Designing an antibody Fv against a phage-related protein

A phenylalanine projects from a helix of the target, a phage-related protein, with a lysine, a tyrosine and acidic residues nearby. The binder is an antibody Fv directed at this surface.

Target sequence: MQKFQTRFLEEADKFISELDSKAAKKIFYNIDLAEQTNDPKLFKKLQNDIWEFRTVFAGLQFRLLAFWDKSDNTDTLVFATHGFIKKVDKVPKNEIDRAVRIKEQYFENKLKK

Starting Fv: VH: QVQLQESGPGLVKPSETLSLTCTVSGFSVSSYDWHWVRQAPGKGLEWLGVINTKGSTTYNTPFTSRLTISVDTSKNQFSLKLSSVTAADTAVYYCARQELLAFDHWGQGTLVTVSS VL: EIVLTQSPDFQSVTPKEKVTITCRASQSVWRLLHWYQQKPDQSPKLLIKHIYNLESGIPSRFSGSGSGTDFTLTINSLEAEDAATYYCQQNLGDPVTFGQGTKLEIK

Folding the sequences together gives this model.
């Protein structure tokens, strides 16, 4: 049973587009599984209401940062902001800050009529 | 704006090699995965193969011994060669760009007829 | 090889009606299921990627749904310009495969 849907913002699309197809497929598989299970090993809350999708493939740790859009009628819509390959144990603060800026721009644009 | 254009001979004799080129405008051919798809008259779509950004190819099983897909970065083109053709290879041939694992841009298609 | 089976093969439809086309995969294709429209004498055009994501410029009367092995393309309030053949596609497994197509005609 699908618990939420994930949409990709421009920088997330760009990240995925630059990956080898096998890596991209694994990322999409893990997003699909996260949407059905809410497994914290796949989709985990970080700081500042930023979440991360987690994928390991070919020895690399892929991350897609994301946020919930709860402005309408449920906790069913997630937007992926951008992606990167994690090189250290923690998600770098600058990546979280980047996701926050993208989130803020998304909600600012949404308020325009 | 991305544009794809197939070119090549419209008529090929049986047992010869079908050779097509897809010219890419608007983006570098080295930045995407590129596919060939064909459609026999009145039939559905048949995937032939792909060449990825690293130059590695994957071909649909019936074509593995006859099909070659290659890239020419200096001309911003990728190409298809299908050897030992028969009438069953008569089809419209399409080139397509992969983005996010879907085919978001297609060429207009070129009809290739295999006939004696 | 992942086989995609569409239903129906052909449908004659009156404008303004709702149309539903199904695509069934022989095994799970996760979210890697896409829909294309092909009008007579034209190349295929991407309508929907990843089950439900509408491509830019595609009218909102088109929508997709489903999961795993069972997928649906819906045209809500058919327009005359929607007369075309529709294909589902999976790009999870090798080879990439398409459904056999569903031809829509306007009565």
């Amino acid at each position: 049973m699908q618990k939420f849907q994930t949409r990709f913002l421009e920088e997330a699309d760009k990240f995925i587009s630059e990956l080898d197809s096998k890596a991209a497929k694994k990322i999409f598989y893990n997003i699909d599984l996260a949407e059905q299970t809410n497994d914290p090993k796949l989709f985990k809350k970080l700081q500042n209401d930023i979440w991360e999708f987690r994928t390991v493939f070919a020895g690399l740790q892929f991350r897609l940062l994301a946020f919930w859009d709860k402005s309408d009628n449920t906790d069913t819509l997630v937007f992926a902001t951008h992606g990167f390959i994690k090189k250290v144990d923690k998600v770098p603060k600058n990546e979280i800050d980047r996701a926050v800026r993208i989130k803020e721009q998304y909600f600012e644009n949404k308020l325009k009529k | 704006q991305v544009q794809l254009q197939e070119s090549g001979p419209g008529l090929v004799k049986p047992s010869e090699t079908l050779s097509l080129t897809c010219t890419v405008s608007g983006f570098s051919v080295s930045s995407y995965d590129w596919h060939w798809v064909r459609q026999a008259p009145g039939k559905g779509l048949e995937w032939l193969g792909v060449i990825n950004t690293k130059g590695s190819t994957t071909y649909n099983t019936p074509f593995t011994s006859r099909l070659t897909i290659s890239v020419d970065t200096s001309k911003n083109q990728f190409s298809l060669k299908l050897s030992s053709v028969t009438a069953a290879d008569t089809a419209v041939y399409y080139c397509a760009r992969q983005e996010l694992l879907a085919f978001d841009h297609w060429g207009q298609g070129t009809l290739v007829t295999v006939s004696s | 090889e992942i086989v995609l089976t569409q239903s129906p093969d052909f449908q004659s439809v009156t404008p303004k009606e709702k149309v539903t086309i199904t695509c069934r995969a022989s095994q799970s294709v996760w979210r890697l299921l896409h829909w294309y429209q092909q009008k007579p004498d034209q190349s295929p055009k991407l309508l929907i990627k990843h089950i439900y994501n509408l491509e830019s410029g595609i009218p909102s009367r088109f929508s997709g749904s489903g999961s795993g092995t069972d997928f649906t393309l819906t045209i809500n309030s058919l327009e005359a310009e929607d007369a075309a053949t529709y294909y589902c596609q999976q790009n999870l497994g090798d080879p990439v495969t398409f459904g056999q197509g569903t031809k829509l005609e306007i009565k």

All structures and binding outcomes here come from computational prediction, and none is measured. Binder residues carry H: for the heavy chain or L: for the light chain, and target residues have no prefix. Numbering is sequential along each chain. Each step makes a mutation in the parent, the best design so far.

Step 1. Q: L:L32 in CDR-L1 rests against K25 and F28. What does L:L32→R do to predicted affinity? A: It lowers it sharply, and the parent stays. The variant has no reliable pose, so its contacts are unknown. A positive charge probably suits neither the ring of F28 nor the like-charged K25.

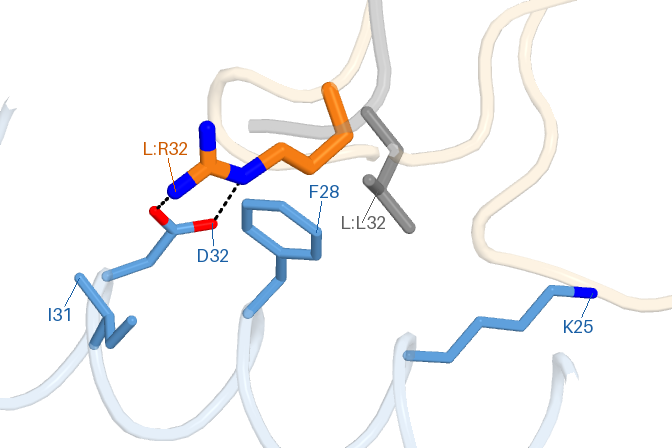
L:L32→R beside K25, F28, I31 and D32, with the old side chain gray, the new one orange and target residues blue. Dashes in these pictures mark polar contacts in a single prediction; the discussion ignores those that don't recur across predictions.

Step 2. Q: L:W30 in CDR-L1 lies against Y29. Is the L:W30→H variant predicted to be a poorer binder than the parent? A: No, a better one, and it becomes the parent. Histidine keeps the Y29 contact and adds a hydrogen bond to D32, while L:R31 shifts its packing from F28 to I31. The smaller, polar ring seems to serve both the aromatic and the acidic neighbor.

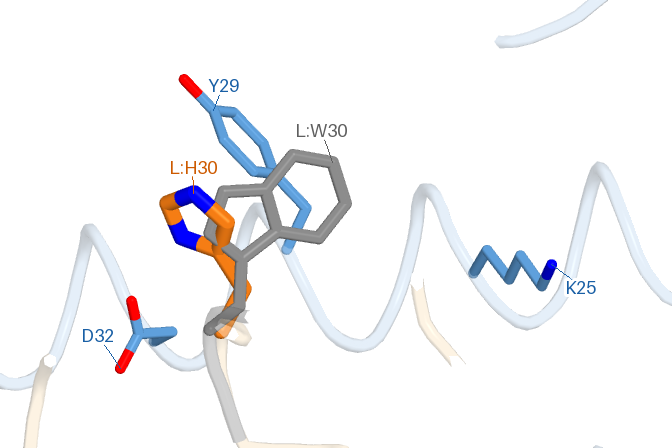
L:W30→H with K25, Y29 and D32.

Step 3. Q: L:H30 touches Y29 and hydrogen-bonds to D32. Following L:H30→K, how does the binder compare with the parent? A: It is predicted to bind worse, so histidine stays. Lysine lies against Y29 and D32, and L:R31 regains F28, but the hydrogen bond goes and no salt bridge replaces it. A flexible positive side chain apparently cannot substitute for a well-placed ring.

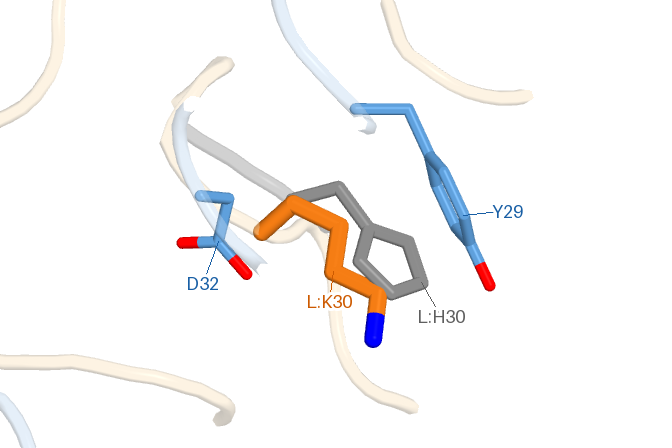
L:H30→K with Y29 and D32.

Step 4. Q: H:L100 in CDR-H3 sits against the helical residues D13, I16 and S17. How does H:L100→R fare against the parent? A: It is predicted to underperform by a wide margin and is dropped. No dependable pose emerges. Losing leucine's nonpolar fit against I16 is a plausible cause.

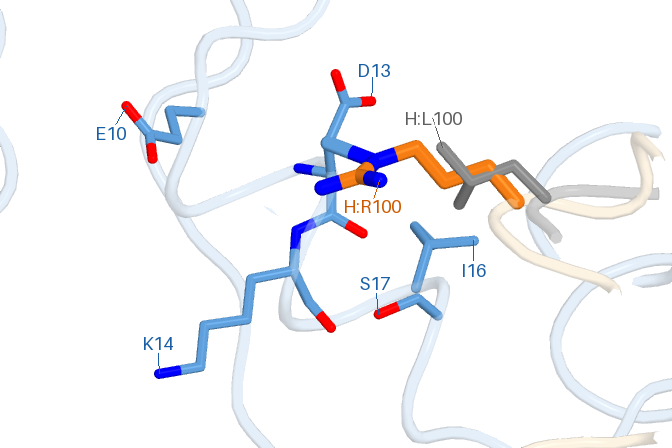
H:L100→R with E10, D13, K14, I16 and S17.

Step 5. Q: L:R31 in CDR-L1 contacts I31 and D32 and forms a salt bridge with E35. What does L:R31→K do to predicted affinity? A: It raises it, and the mutation is carried forward. Lysine keeps those interactions and also packs against E35, while L:N53 gains hydrogen bonds to R7 and the T6 backbone. The slimmer side chain may fit better while supplying the same charge.

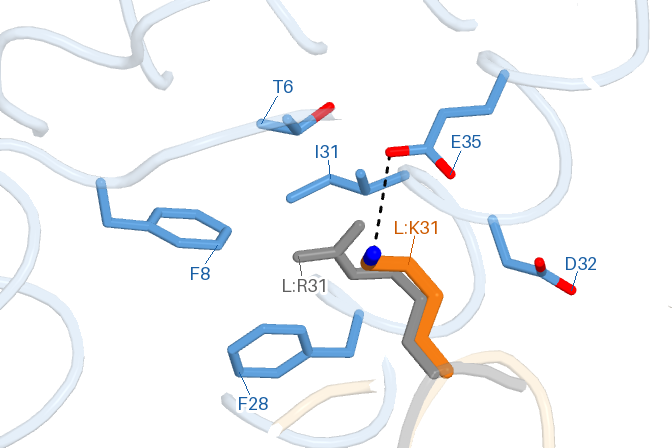
L:R31→K with T6, F8, F28, I31, D32 and E35.

Step 6. Q: L:H30 now lies against both Y29 and D32, still hydrogen-bonded to the latter. Is the L:H30→M variant expected to be a poorer binder than the parent? A: Yes, and it is set aside. Methionine touches the same residues but cannot donate the hydrogen bond. Tryptophan and lysine also lack that bond here, which suggests it is the source of histidine's advantage.

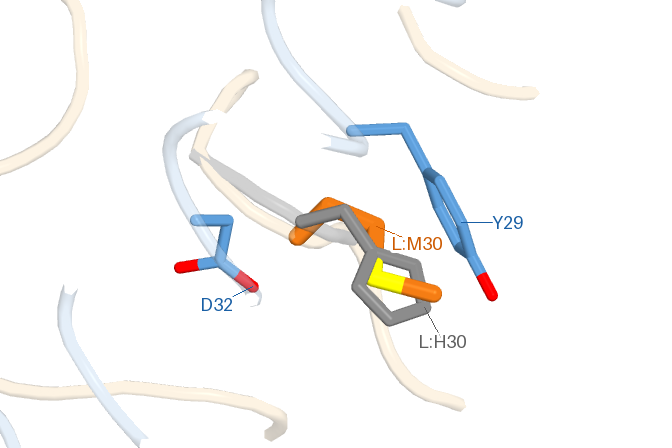
L:H30→M with Y29 and D32.

Step 7. Q: H:E99 in CDR-H3 hydrogen-bonds to S17. Following H:E99→Y, how does binding compare with the parent's? A: The variant is predicted to bind better and becomes the parent. Tyrosine packs against S17 in place of the hydrogen bond, and the L:N91 backbone regains a hydrogen bond to K25. The broad ring may help, as may removing a negative charge near D13.

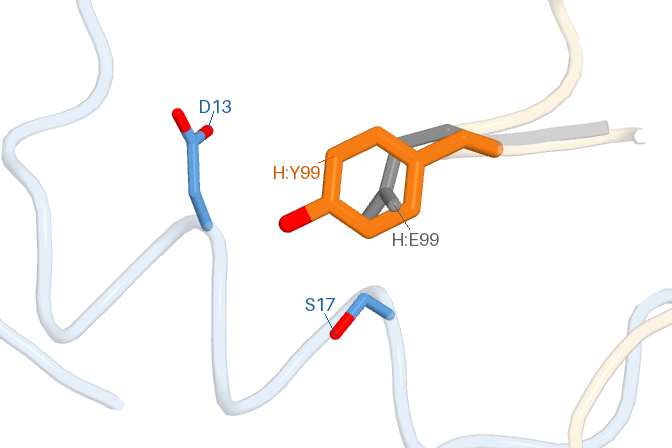
H:E99→Y with D13 and S17.

Step 8. Q: In this parent, L:N53 in CDR-L2 only grazes T6, R7 and F8. How does L:N53→E affect the binder? A: It probably matches the parent, which is retained. Glutamate settles against F8 without forming a salt bridge to R7. This contact with the target's strand seems to add little.

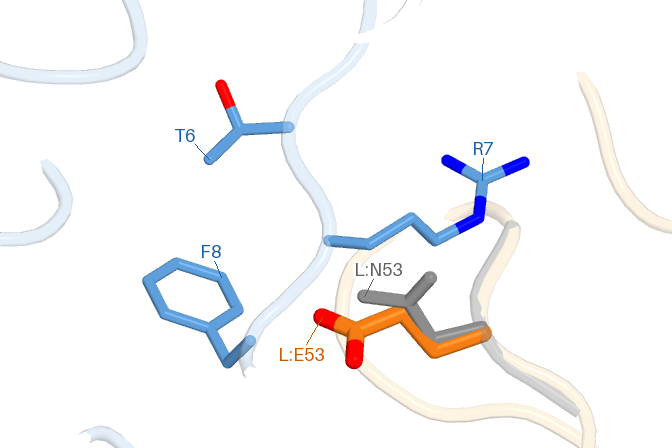
L:N53→E with T6, R7 and F8.

Step 9. Q: H:K54 in CDR-H2 just brushes the loop residue D20. What does H:K54→R do to predicted affinity? A: Nothing meaningful, so lysine stays. Arginine does form a salt bridge with D20. At the edge of an interface, the cost of drawing charges away from water may cancel their attraction.

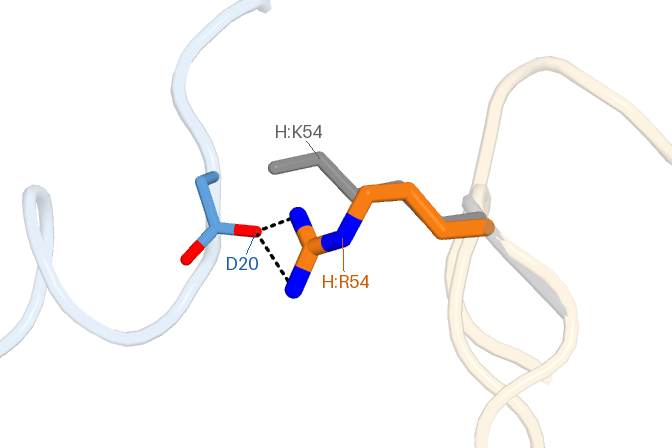
H:K54→R with D20.

Step 10. Q: L:Y52 in CDR-L2 lies along Q5 and R7 and hydrogen-bonds to E35 and the T6 backbone. Is the L:Y52→Q variant a poorer binder than the parent? A: No, it is predicted to be equivalent, and the parent stands. Glutamine makes only glancing contact with Q5, T6 and R7. Tyrosine's interactions may be worth less than they appear, though the contacts do not show why.

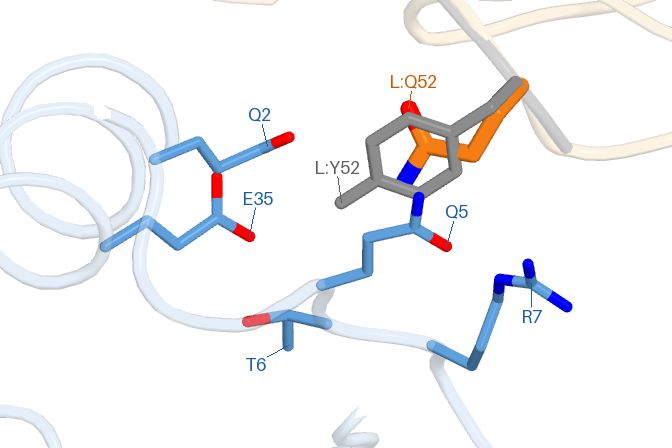
L:Y52→Q with Q2, Q5, T6, R7 and E35.

Step 11. Q: H:K54 still scarcely reaches D20. Following H:K54→S, how does the binder compare with the parent? A: It is predicted to bind comparably and is not adopted. Serine makes no lasting contact with the target. With lysine, arginine and serine all alike, this position seems to contribute little.

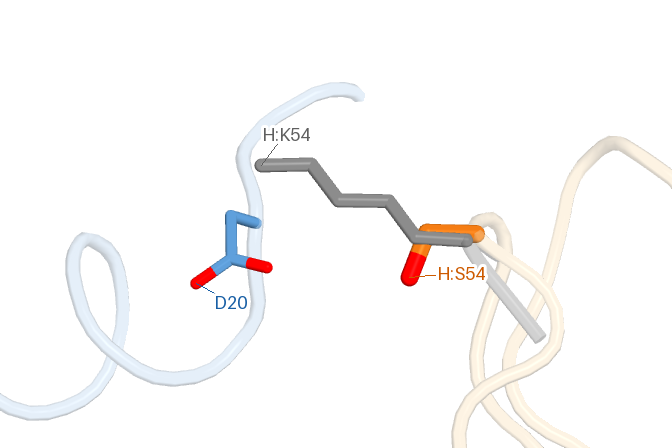
H:K54→S with D20.

Step 12. Q: L:L32 rests against K25 and F28. How does L:L32→F fare against the parent? A: It is expected to match it, and leucine stays. Phenylalanine keeps both contacts and reaches Y29, while L:K31 loses its packing against E35. Taken with step 1, this suggests that nonpolar character matters more here than exact size.

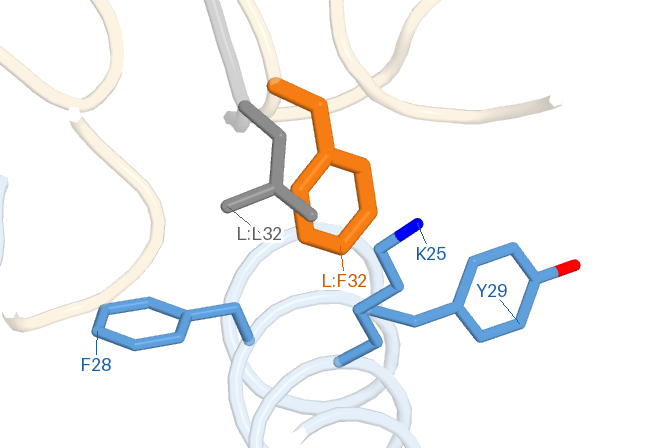
L:L32→F with K25, F28 and Y29.

Step 13. Q: L:Y52 engages Q5, R7, E35 and the T6 backbone. What does L:Y52→T do to affinity? A: Predicted affinity holds steady, and the parent is unchanged. The short threonine merely skims R7. As with glutamine, the result implies that the interface does not depend on this aromatic ring.

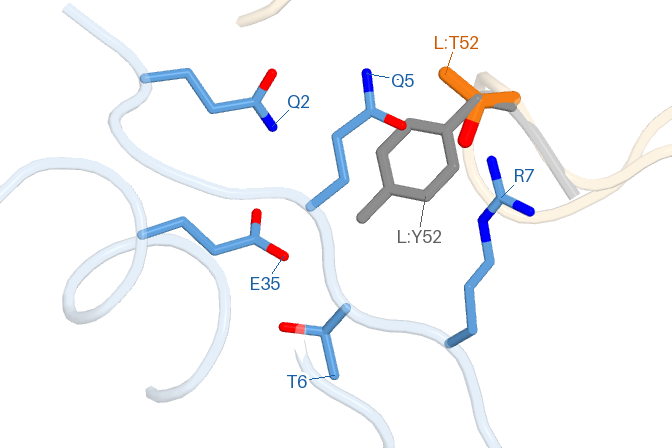
L:Y52→T with Q2, Q5, T6, R7 and E35.

Step 14. Q: H:L101 in CDR-H3 nestles among S21, A24, K25 and F28. Is the H:L101→T variant predicted to be a poorer binder than the parent? A: No, an equivalent one, and leucine is kept. Threonine holds only K25 and F28, but H:L100 and L:K31 now reach F28, and L:N91 gains a hydrogen bond to K25. Lost are the hydrogen bonds of H:D33 with S21 and the L:L92 backbone with K25, along with L:K31's packing against E35. The gains may offset the losses.

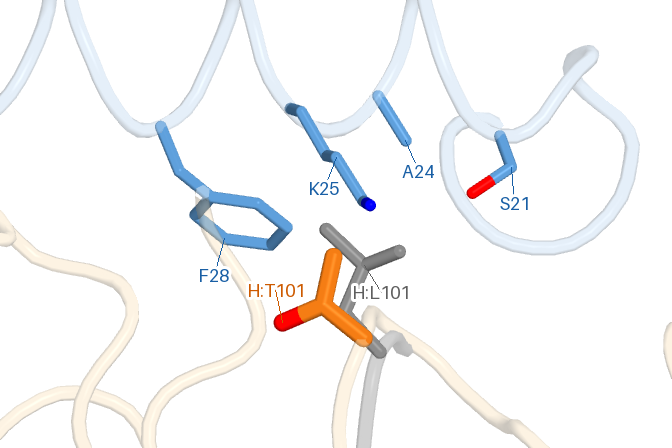
H:L101→T with S21, A24, K25 and F28.

Step 15. Q: H:L100 contacts D13, I16 and S17 in the current parent. Following H:L100→R, how does binding compare? A: It is predicted to be far worse, as in step 4, and the parent stays. This time arginine is seen against D13 and I16, with a salt bridge to D13, but it loses S17, and L:H30 no longer packs against D32. The salt bridge apparently cannot repay the cost of putting a long, charged side chain in leucine's place.

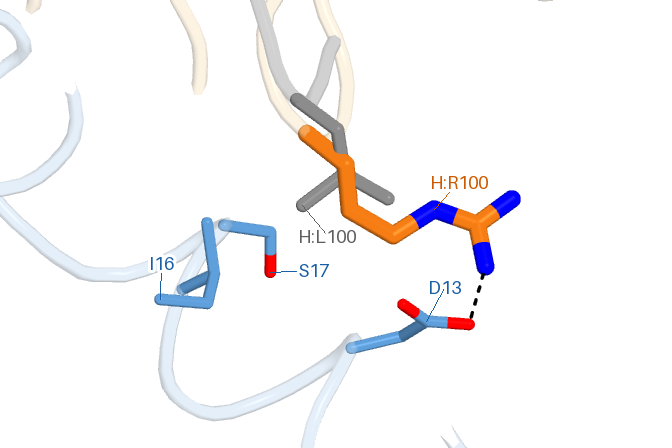
H:L100→R with D13, I16 and S17.

Step 16. Q: L:E55 in CDR-L2 has no consistent contact with the target. How does L:E55→Q affect the binder? A: It probably matches the parent and is not carried forward. Glutamine also stays clear of the target, so the charge here is likely too distant to matter.

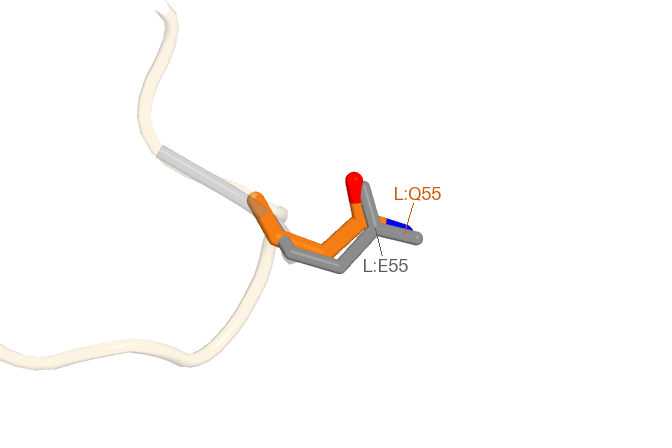
L:E55→Q, with no target residue near enough to draw.

The best design overall is the one from step 7. It carries L:W30→H/L:R31→K/H:E99→Y and is predicted, with a confidently modelled interface, to bind far better than the starting Fv.

Final Fv: VH: QVQLQESGPGLVKPSETLSLTCTVSGFSVSSYDWHWVRQAPGKGLEWLGVINTKGSTTYNTPFTSRLTISVDTSKNQFSLKLSSVTAADTAVYYCARQYLLAFDHWGQGTLVTVSS VL: EIVLTQSPDFQSVTPKEKVTITCRASQSVHKLLHWYQQKPDQSPKLLIKHIYNLESGIPSRFSGSGSGTDFTLTINSLEAEDAATYYCQQNLGDPVTFGQGTKLEIK

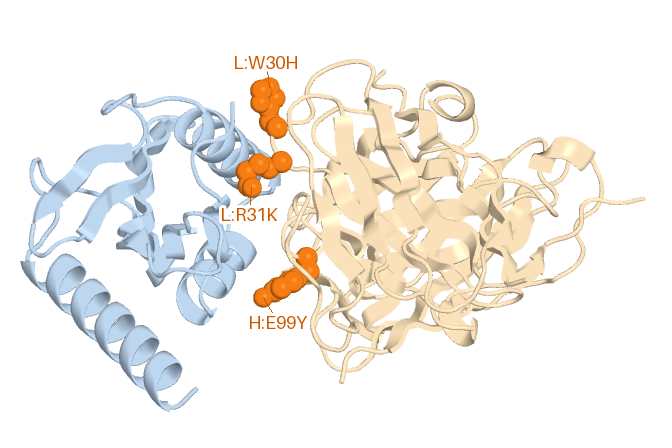
The whole final complex, with the target pale blue, the binder pale orange and the side chains changed by L:W30→H/L:R31→K/H:E99→Y as orange spheres.

For this target, the predictions favor nonpolar packing against its helices, with well-placed polar groups alongside. That means leucine at H:100 against D13, I16 and S17, and leucine or phenylalanine at L:32 against K25 and F28. Histidine is preferred at L:30, where it touches Y29 and hydrogen-bonds to D32. Lysine does better than arginine at L:31 opposite E35, and tyrosine better than glutamate at H:99 beside S17.

The modelled interface also uses H:D33 and H:Q98 at S21, L:H50 at F28, and the L:N91 and L:L92 backbones at K25, though no mutation tests these positions. H:101 accepts leucine or threonine, and the changes tried at H:54, L:52, L:53 and L:55 make little difference. The predictions argue against arginine at H:100 or L:32, against giving up the hydrogen bond to D32, and against assuming that an added salt bridge improves a design.